Engineer: The residue that stands out at this site is a target tyrosine, lying against both a phenylalanine and an arginine of the binder. The target is a bacterial cytosolic protein, and the binder is a 71-residue minibinder.

Target: MMFNQINNKNELEESYESEKKRIENELQNLNELRHRTRKENERSYDVFQYLKHEMNYSEDAQRKMTRNIEAYEQEINEIIRKQEWKLEEYKEDLKKSYEKQLDKLSD

Starting binder: DLLREFRKPRLQKIADFLIEQPDGKSPEVVLKFFVRAAEILFEDDDDDDDVKELTAEVAAAMEAALKRRRR

How do the two fit together?

Analyst: That tyrosine is Y72. The binder's first helix runs from target L33 and I79, past Y72, to Y57, while its second covers target R43 through M55. All structures and outcomes here are computational predictions, not laboratory measurements.

Engineer: Each variant mutates the binder and is compared with the best design so far. What about L3M+A37L? L3 rests against target L33, R36, E40 and I76, and A37 against target V47.

Analyst: The predicted loss is large. M3 no longer reaches target I76, L37 extends to target L51, and binder D23 loses its hydrogen bond to the target's N56 backbone. Extra bulk at 37 may shift the binder, but either mutation could be responsible.

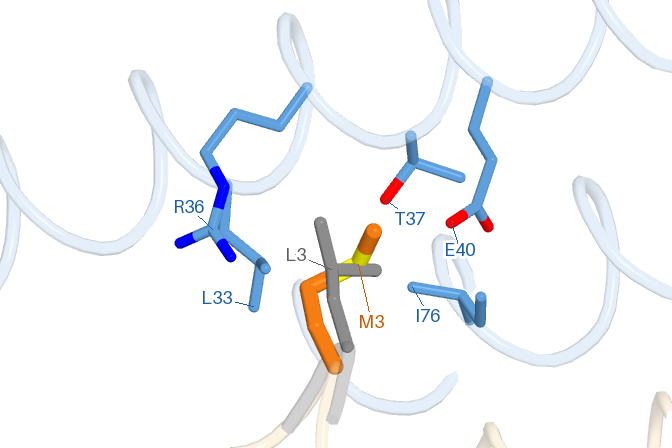
L3M near target L33, R36, E40 and I76, with the old side chain gray, the new one orange and target residues blue. Each close-up shows one of several predicted models, with close polar atoms joined by dashes; some don't hold up in repeat predictions, and the text doesn't count them.

Engineer: In Q21W+R36W, the glutamine starts against target Y57 and A61, and the arginine against target Y50. What happens?

Analyst: The modelled interface deteriorates. The tryptophans add target K64 and V47 respectively, but binder I40 loses target D46 and Y50, and binder L41 loses V47. The big rings may disturb existing packing.

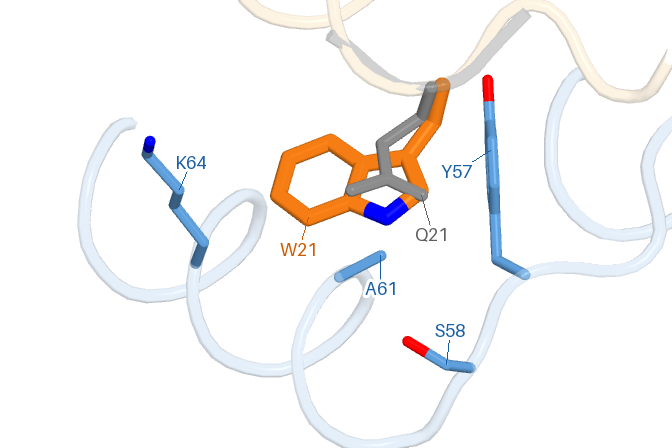
Q21W with target Y57, S58, A61 and K64.

Engineer: And A37V+I40N? A37 meets target V47, while I40 spans target D46, V47 and Y50.

Analyst: It ranks worse. V37 reaches target L51, but N40 only grazes target R43 and V47, and binder D23 again lets go of target N56. Polar asparagine is probably poor cover for this largely nonpolar patch, though the valine may contribute too.

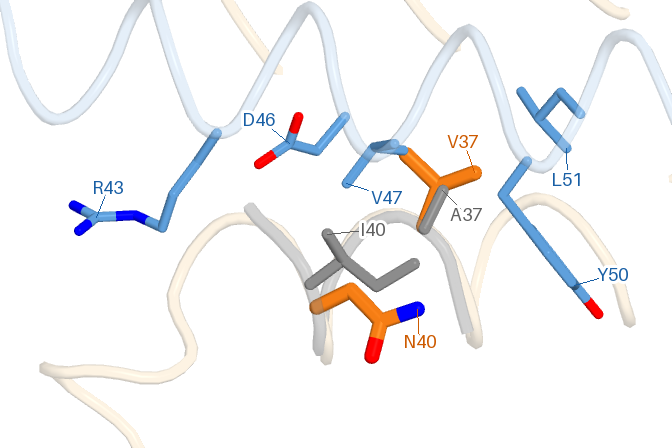
I40N and A37V with target R43, D46, V47, Y50 and L51.

Engineer: How does L2E+F6K fare? L2 touches target L33 and I79, and F6 touches target Y72, E75, I76 and I79.

Analyst: It scores far below the start, and the binder cannot be placed reliably. There are no new contacts to interpret, but burying charges against leucine and isoleucine is likely costly.

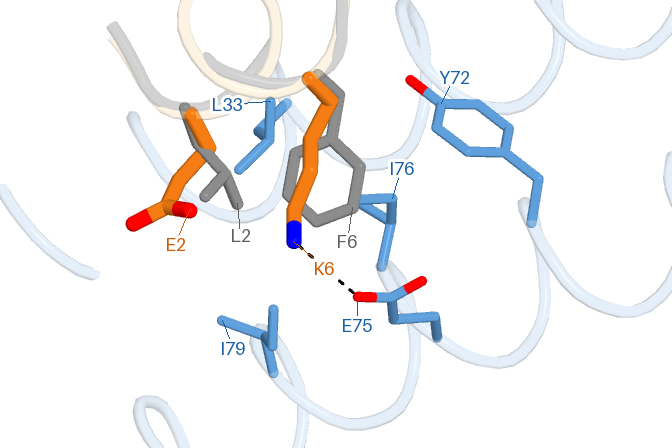
F6K and L2E with target L33, Y72, E75, I76 and I79.

Engineer: Take A37I+L41Q+D44Y. A37 lies on target V47, L41 on target R43, S44 and V47, and D44 forms salt bridges with target K39 and R43.

Analyst: Predicted binding is reduced. I37 adds target L51, and Q41 hydrogen-bonds to target E40, R43 and S44 but leaves V47. Y44 finds no lasting partner. The new hydrogen bonds apparently fail to repay the lost packing and charge pairing, and enlarging 37 has again accompanied a loss.

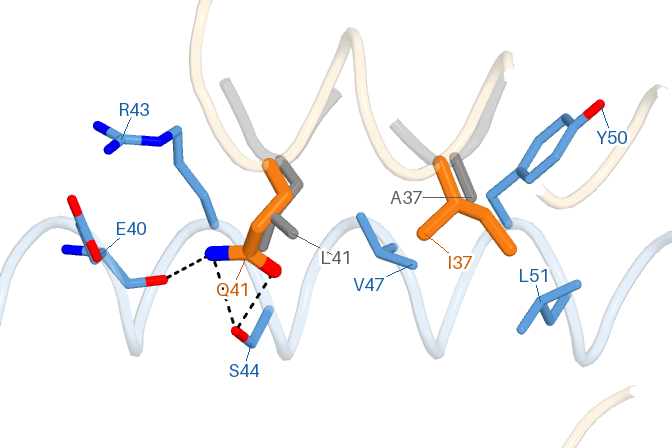
L41Q and A37I with target E40, R43, S44, V47, Y50 and L51.

Engineer: What about L3Y+I14M+L18W? L3 sits among target L33, R36, E40 and I76, I14 brushes target V47 and L51, and L18 leans on L51.

Analyst: The variant ranks far worse, and its placement is too uncertain to read. Crowding by the large aromatics is plausible, but no single mutation can be blamed.

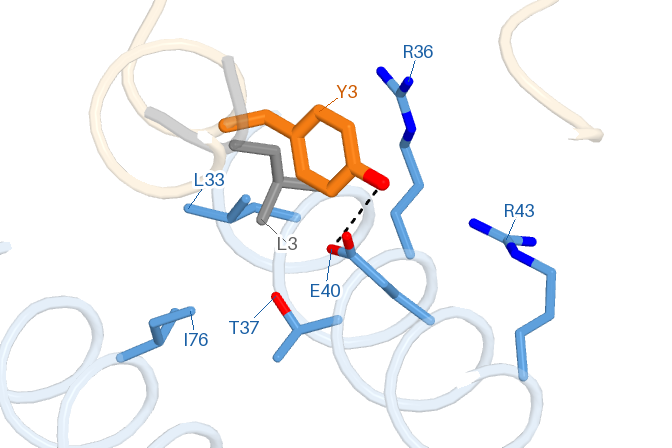
L3Y with target L33, R36, T37, E40, R43 and I76.

Engineer: Next is L18F+E43I. L18 contacts target L51, and E43 both rests on target R43 and pairs with its charge.

Analyst: That gives a predicted loss. F18 adds target M55, while binder D23 loses M55 and its hydrogen bond to target N56. I43 still touches target R43 but cannot form a salt bridge. Either the displaced loop or the missing charge could account for it.

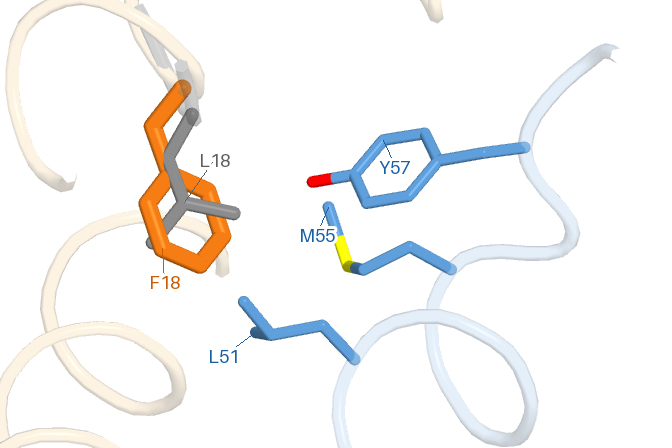
L18F with target L51, M55 and Y57.

Engineer: Does R10W+I14L change things? R10 forms a salt bridge with target E40 and hydrogen bonds with E40, S44 and Y72, while I14 skims target V47 and L51.

Analyst: Predicted binding is essentially unchanged, so the start stays. W10 keeps a hydrogen bond to target S44 and lies against N68, I69 and Y72. L14 remains in light contact, now also with target M65. Aromatic packing may compensate for the lost polar links.

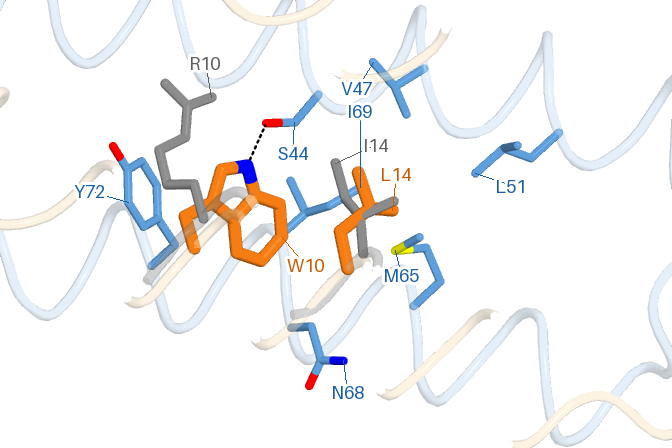
R10W and I14L with target S44, V47, L51, M65, N68, I69 and Y72.

Engineer: And D49E, in the third helix, where the aspartate has no regular partner on the target?

Analyst: It ranks about level and is not kept. E49 also stays clear of the target, as expected for a conservative change outside the interface.

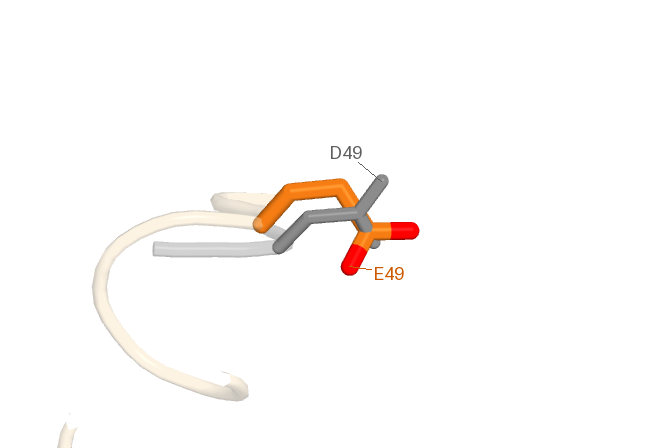
D49E, with no target residue near enough to draw.

Engineer: What does F17L+D23E do? F17 covers target Y57, A61 and M65. D23 touches target M55 and N56 and hydrogen-bonds to the N56 backbone.

Analyst: The modelled interface holds about steady, and neither mutation is retained. L17 meets target F48, Y57 and M65, with a backbone hydrogen bond to Y57. E23 only brushes target M55 and N56. Leucine seems an adequate nonpolar substitute, and losing D23's hydrogen bond cannot alone explain the earlier losses.

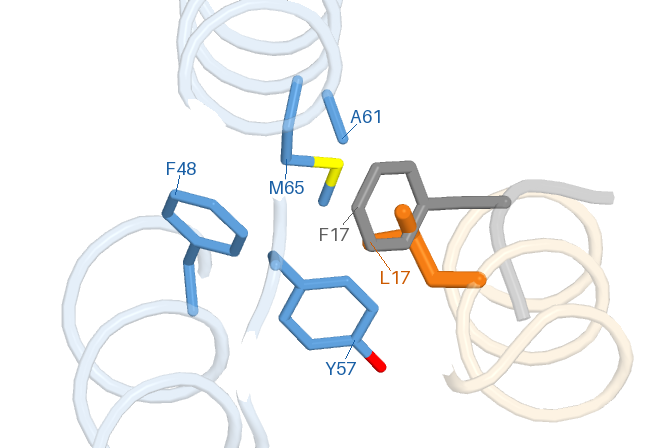
F17L with target F48, Y57, A61 and M65.

Engineer: How about Q21N, shortening the loop residue that touches target Y57 and A61?

Analyst: It brings a predicted gain and becomes the best design so far. N21 keeps target Y57 but leaves A61, and binder L41 loses target R43. These contacts do not explain the gain, though a shorter side chain may fit the loop more easily.

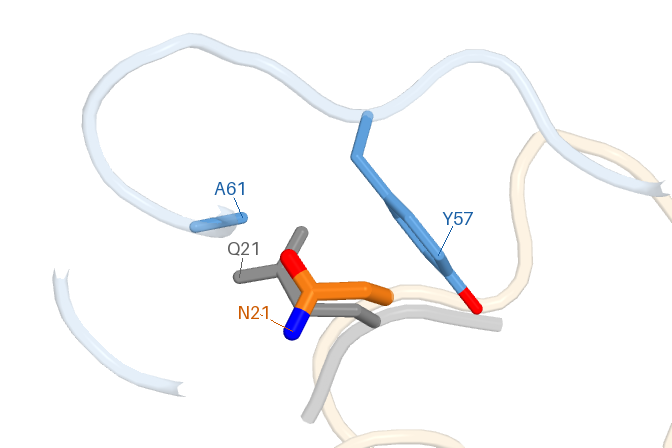
Q21N with target Y57 and A61.

Engineer: On that background, what about K13T? The lysine only just reaches target N68.

Analyst: The ranking hardly moves, so K13 stays. T13 settles against target N68 and hydrogen-bonds to Y72, which binder P9 now contacts too. Added contacts need not bring a predicted gain.

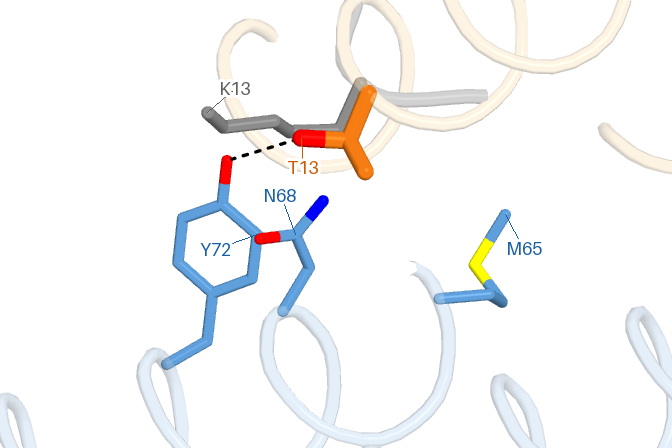
K13T with target M65, N68 and Y72.

Engineer: And R36I, where the arginine lies along target Y50?

Analyst: Predicted binding stays much the same, and the mutation is dropped. I36 also rests on target Y50, suggesting that this contact needs a carbon surface more than a charge. Elsewhere, binder E20 gains a salt bridge to target K64, while binder D44 loses one to target K39.

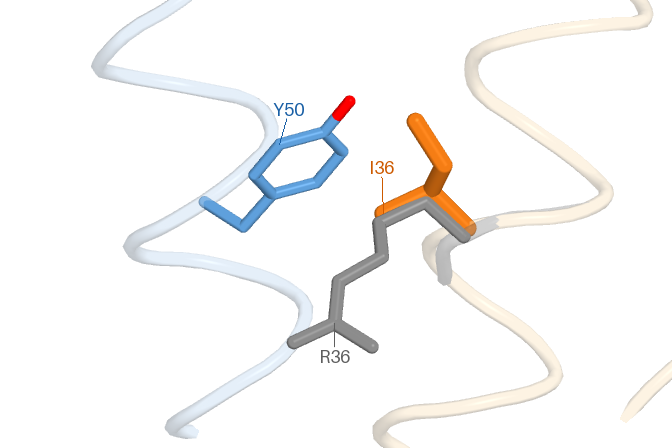
R36I with target Y50.

Engineer: Consider L3P+F6Y. L3 contacts target L33, R36, E40 and I76, and F6 contacts target Y72, E75, I76 and I79.

Analyst: It scores below the best design so far. P3 retains only a faint touch on target L33. Y6 lies against target L33, I76 and I79, with a backbone hydrogen bond to Y72, and binder D23 loses target M55 and N56. Proline may distort the helix, or the added hydroxyl may suit the nonpolar patch poorly.

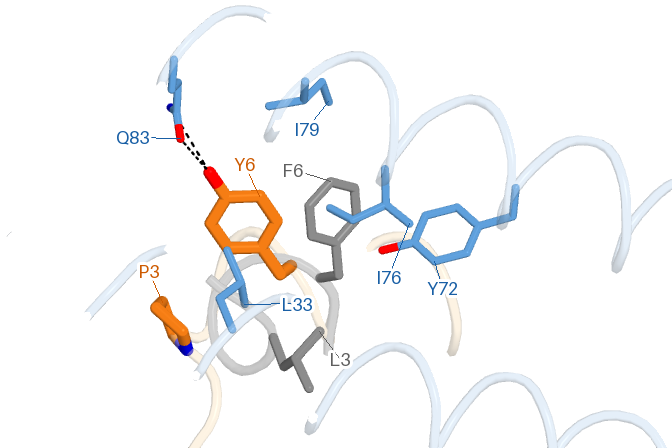
F6Y and L3P with target L33, Y72, I76, I79 and Q83, the old binder overlaid on the new pose.

Engineer: What of L3E+F33I? L3 has those same neighbours, and F33 now sits against target E54 and M55.

Analyst: The modelled interface improves, and both mutations are carried forward. E3 keeps target L33 and forms a salt bridge with target R36, despite the like charge of target E40 nearby. Binder D1 gives up its own bridge to that arginine. I33 meets target Y50, and binder F6 shifts toward target L33 and T37. Glutamate may succeed by offering a charge partner that methionine, tyrosine and proline cannot, but I33 could deserve the credit.

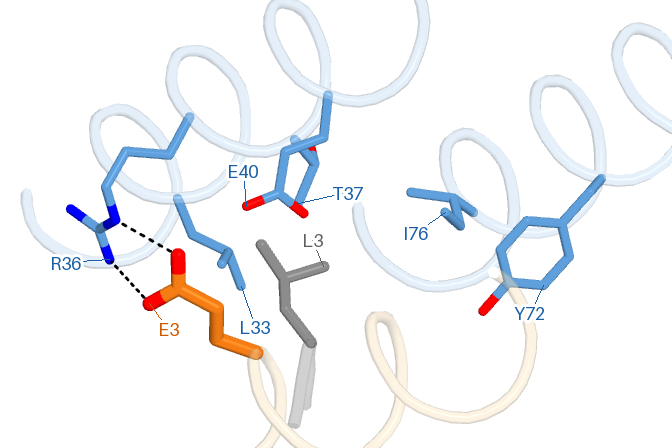
L3E with target L33, R36, T37, E40, Y72 and I76.

Engineer: And P9G+K13T+A37S? In the best design so far, P9 and K13 both touch target Y72, and A37 touches target Y50.

Analyst: Predicted binding is improved, and all three are kept. G9 grazes target Y72, T13 rests on target N68, and S37 lightly meets target V47, Y50 and L51. Binder E5 gains a backbone hydrogen bond to target Y72, and binder R10 a salt bridge to target E73. Removing proline may let the helix settle, while serine keeps 37 small. K13T alone was neutral on an earlier background, so the cause remains open.

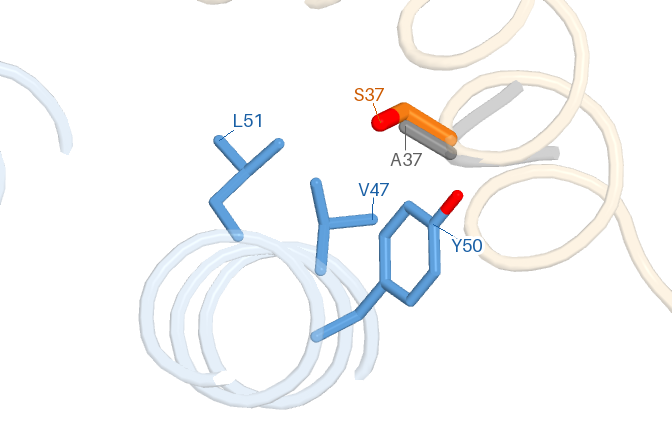
A37S with target V47, Y50 and L51.

Engineer: Which design comes out on top?

Analyst: This last one, carrying L3E+P9G+K13T+Q21N+F33I+A37S. It ranks far better than the start, and its interface is confidently predicted.

Final binder: DLEREFRKGRLQTIADFLIENPDGKSPEVVLKIFVRSAEILFEDDDDDDDVKELTAEVAAAMEAALKRRRR

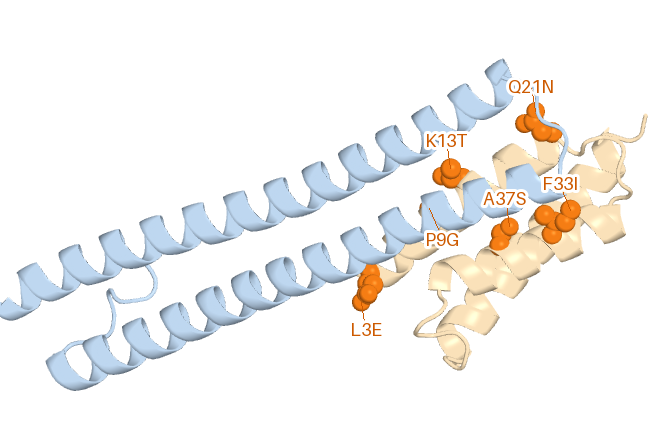
The final complex, with the target pale blue, the binder pale orange and side chains that differ from the start as orange spheres.

Engineer: What does this target want from a binder?

Analyst: The predictions favor nonpolar side chains at binder 2 and 6 against target L33, I76 and I79, at 17 against target Y57 and M65, and at 40 and 41 around target V47. They favor acids at binder 3 and 44, facing target R36 and R43. Binder 10 suits arginine between target E40 and E73, although tryptophan was tolerated earlier. Binder 33 and 36 supply carbon surface for target Y50. Asparagine at binder 21 is the only gain isolated by a single mutation, and binder 37 appears best kept small.

Since the losses all come from combined mutations, the cautions are tentative. The predictions disfavor charges at binder 2 and 6, polar replacements at 40 and 41, larger nonpolar residues at 37, proline at 3, and bulky aromatics at 3, 18, 21 and 36.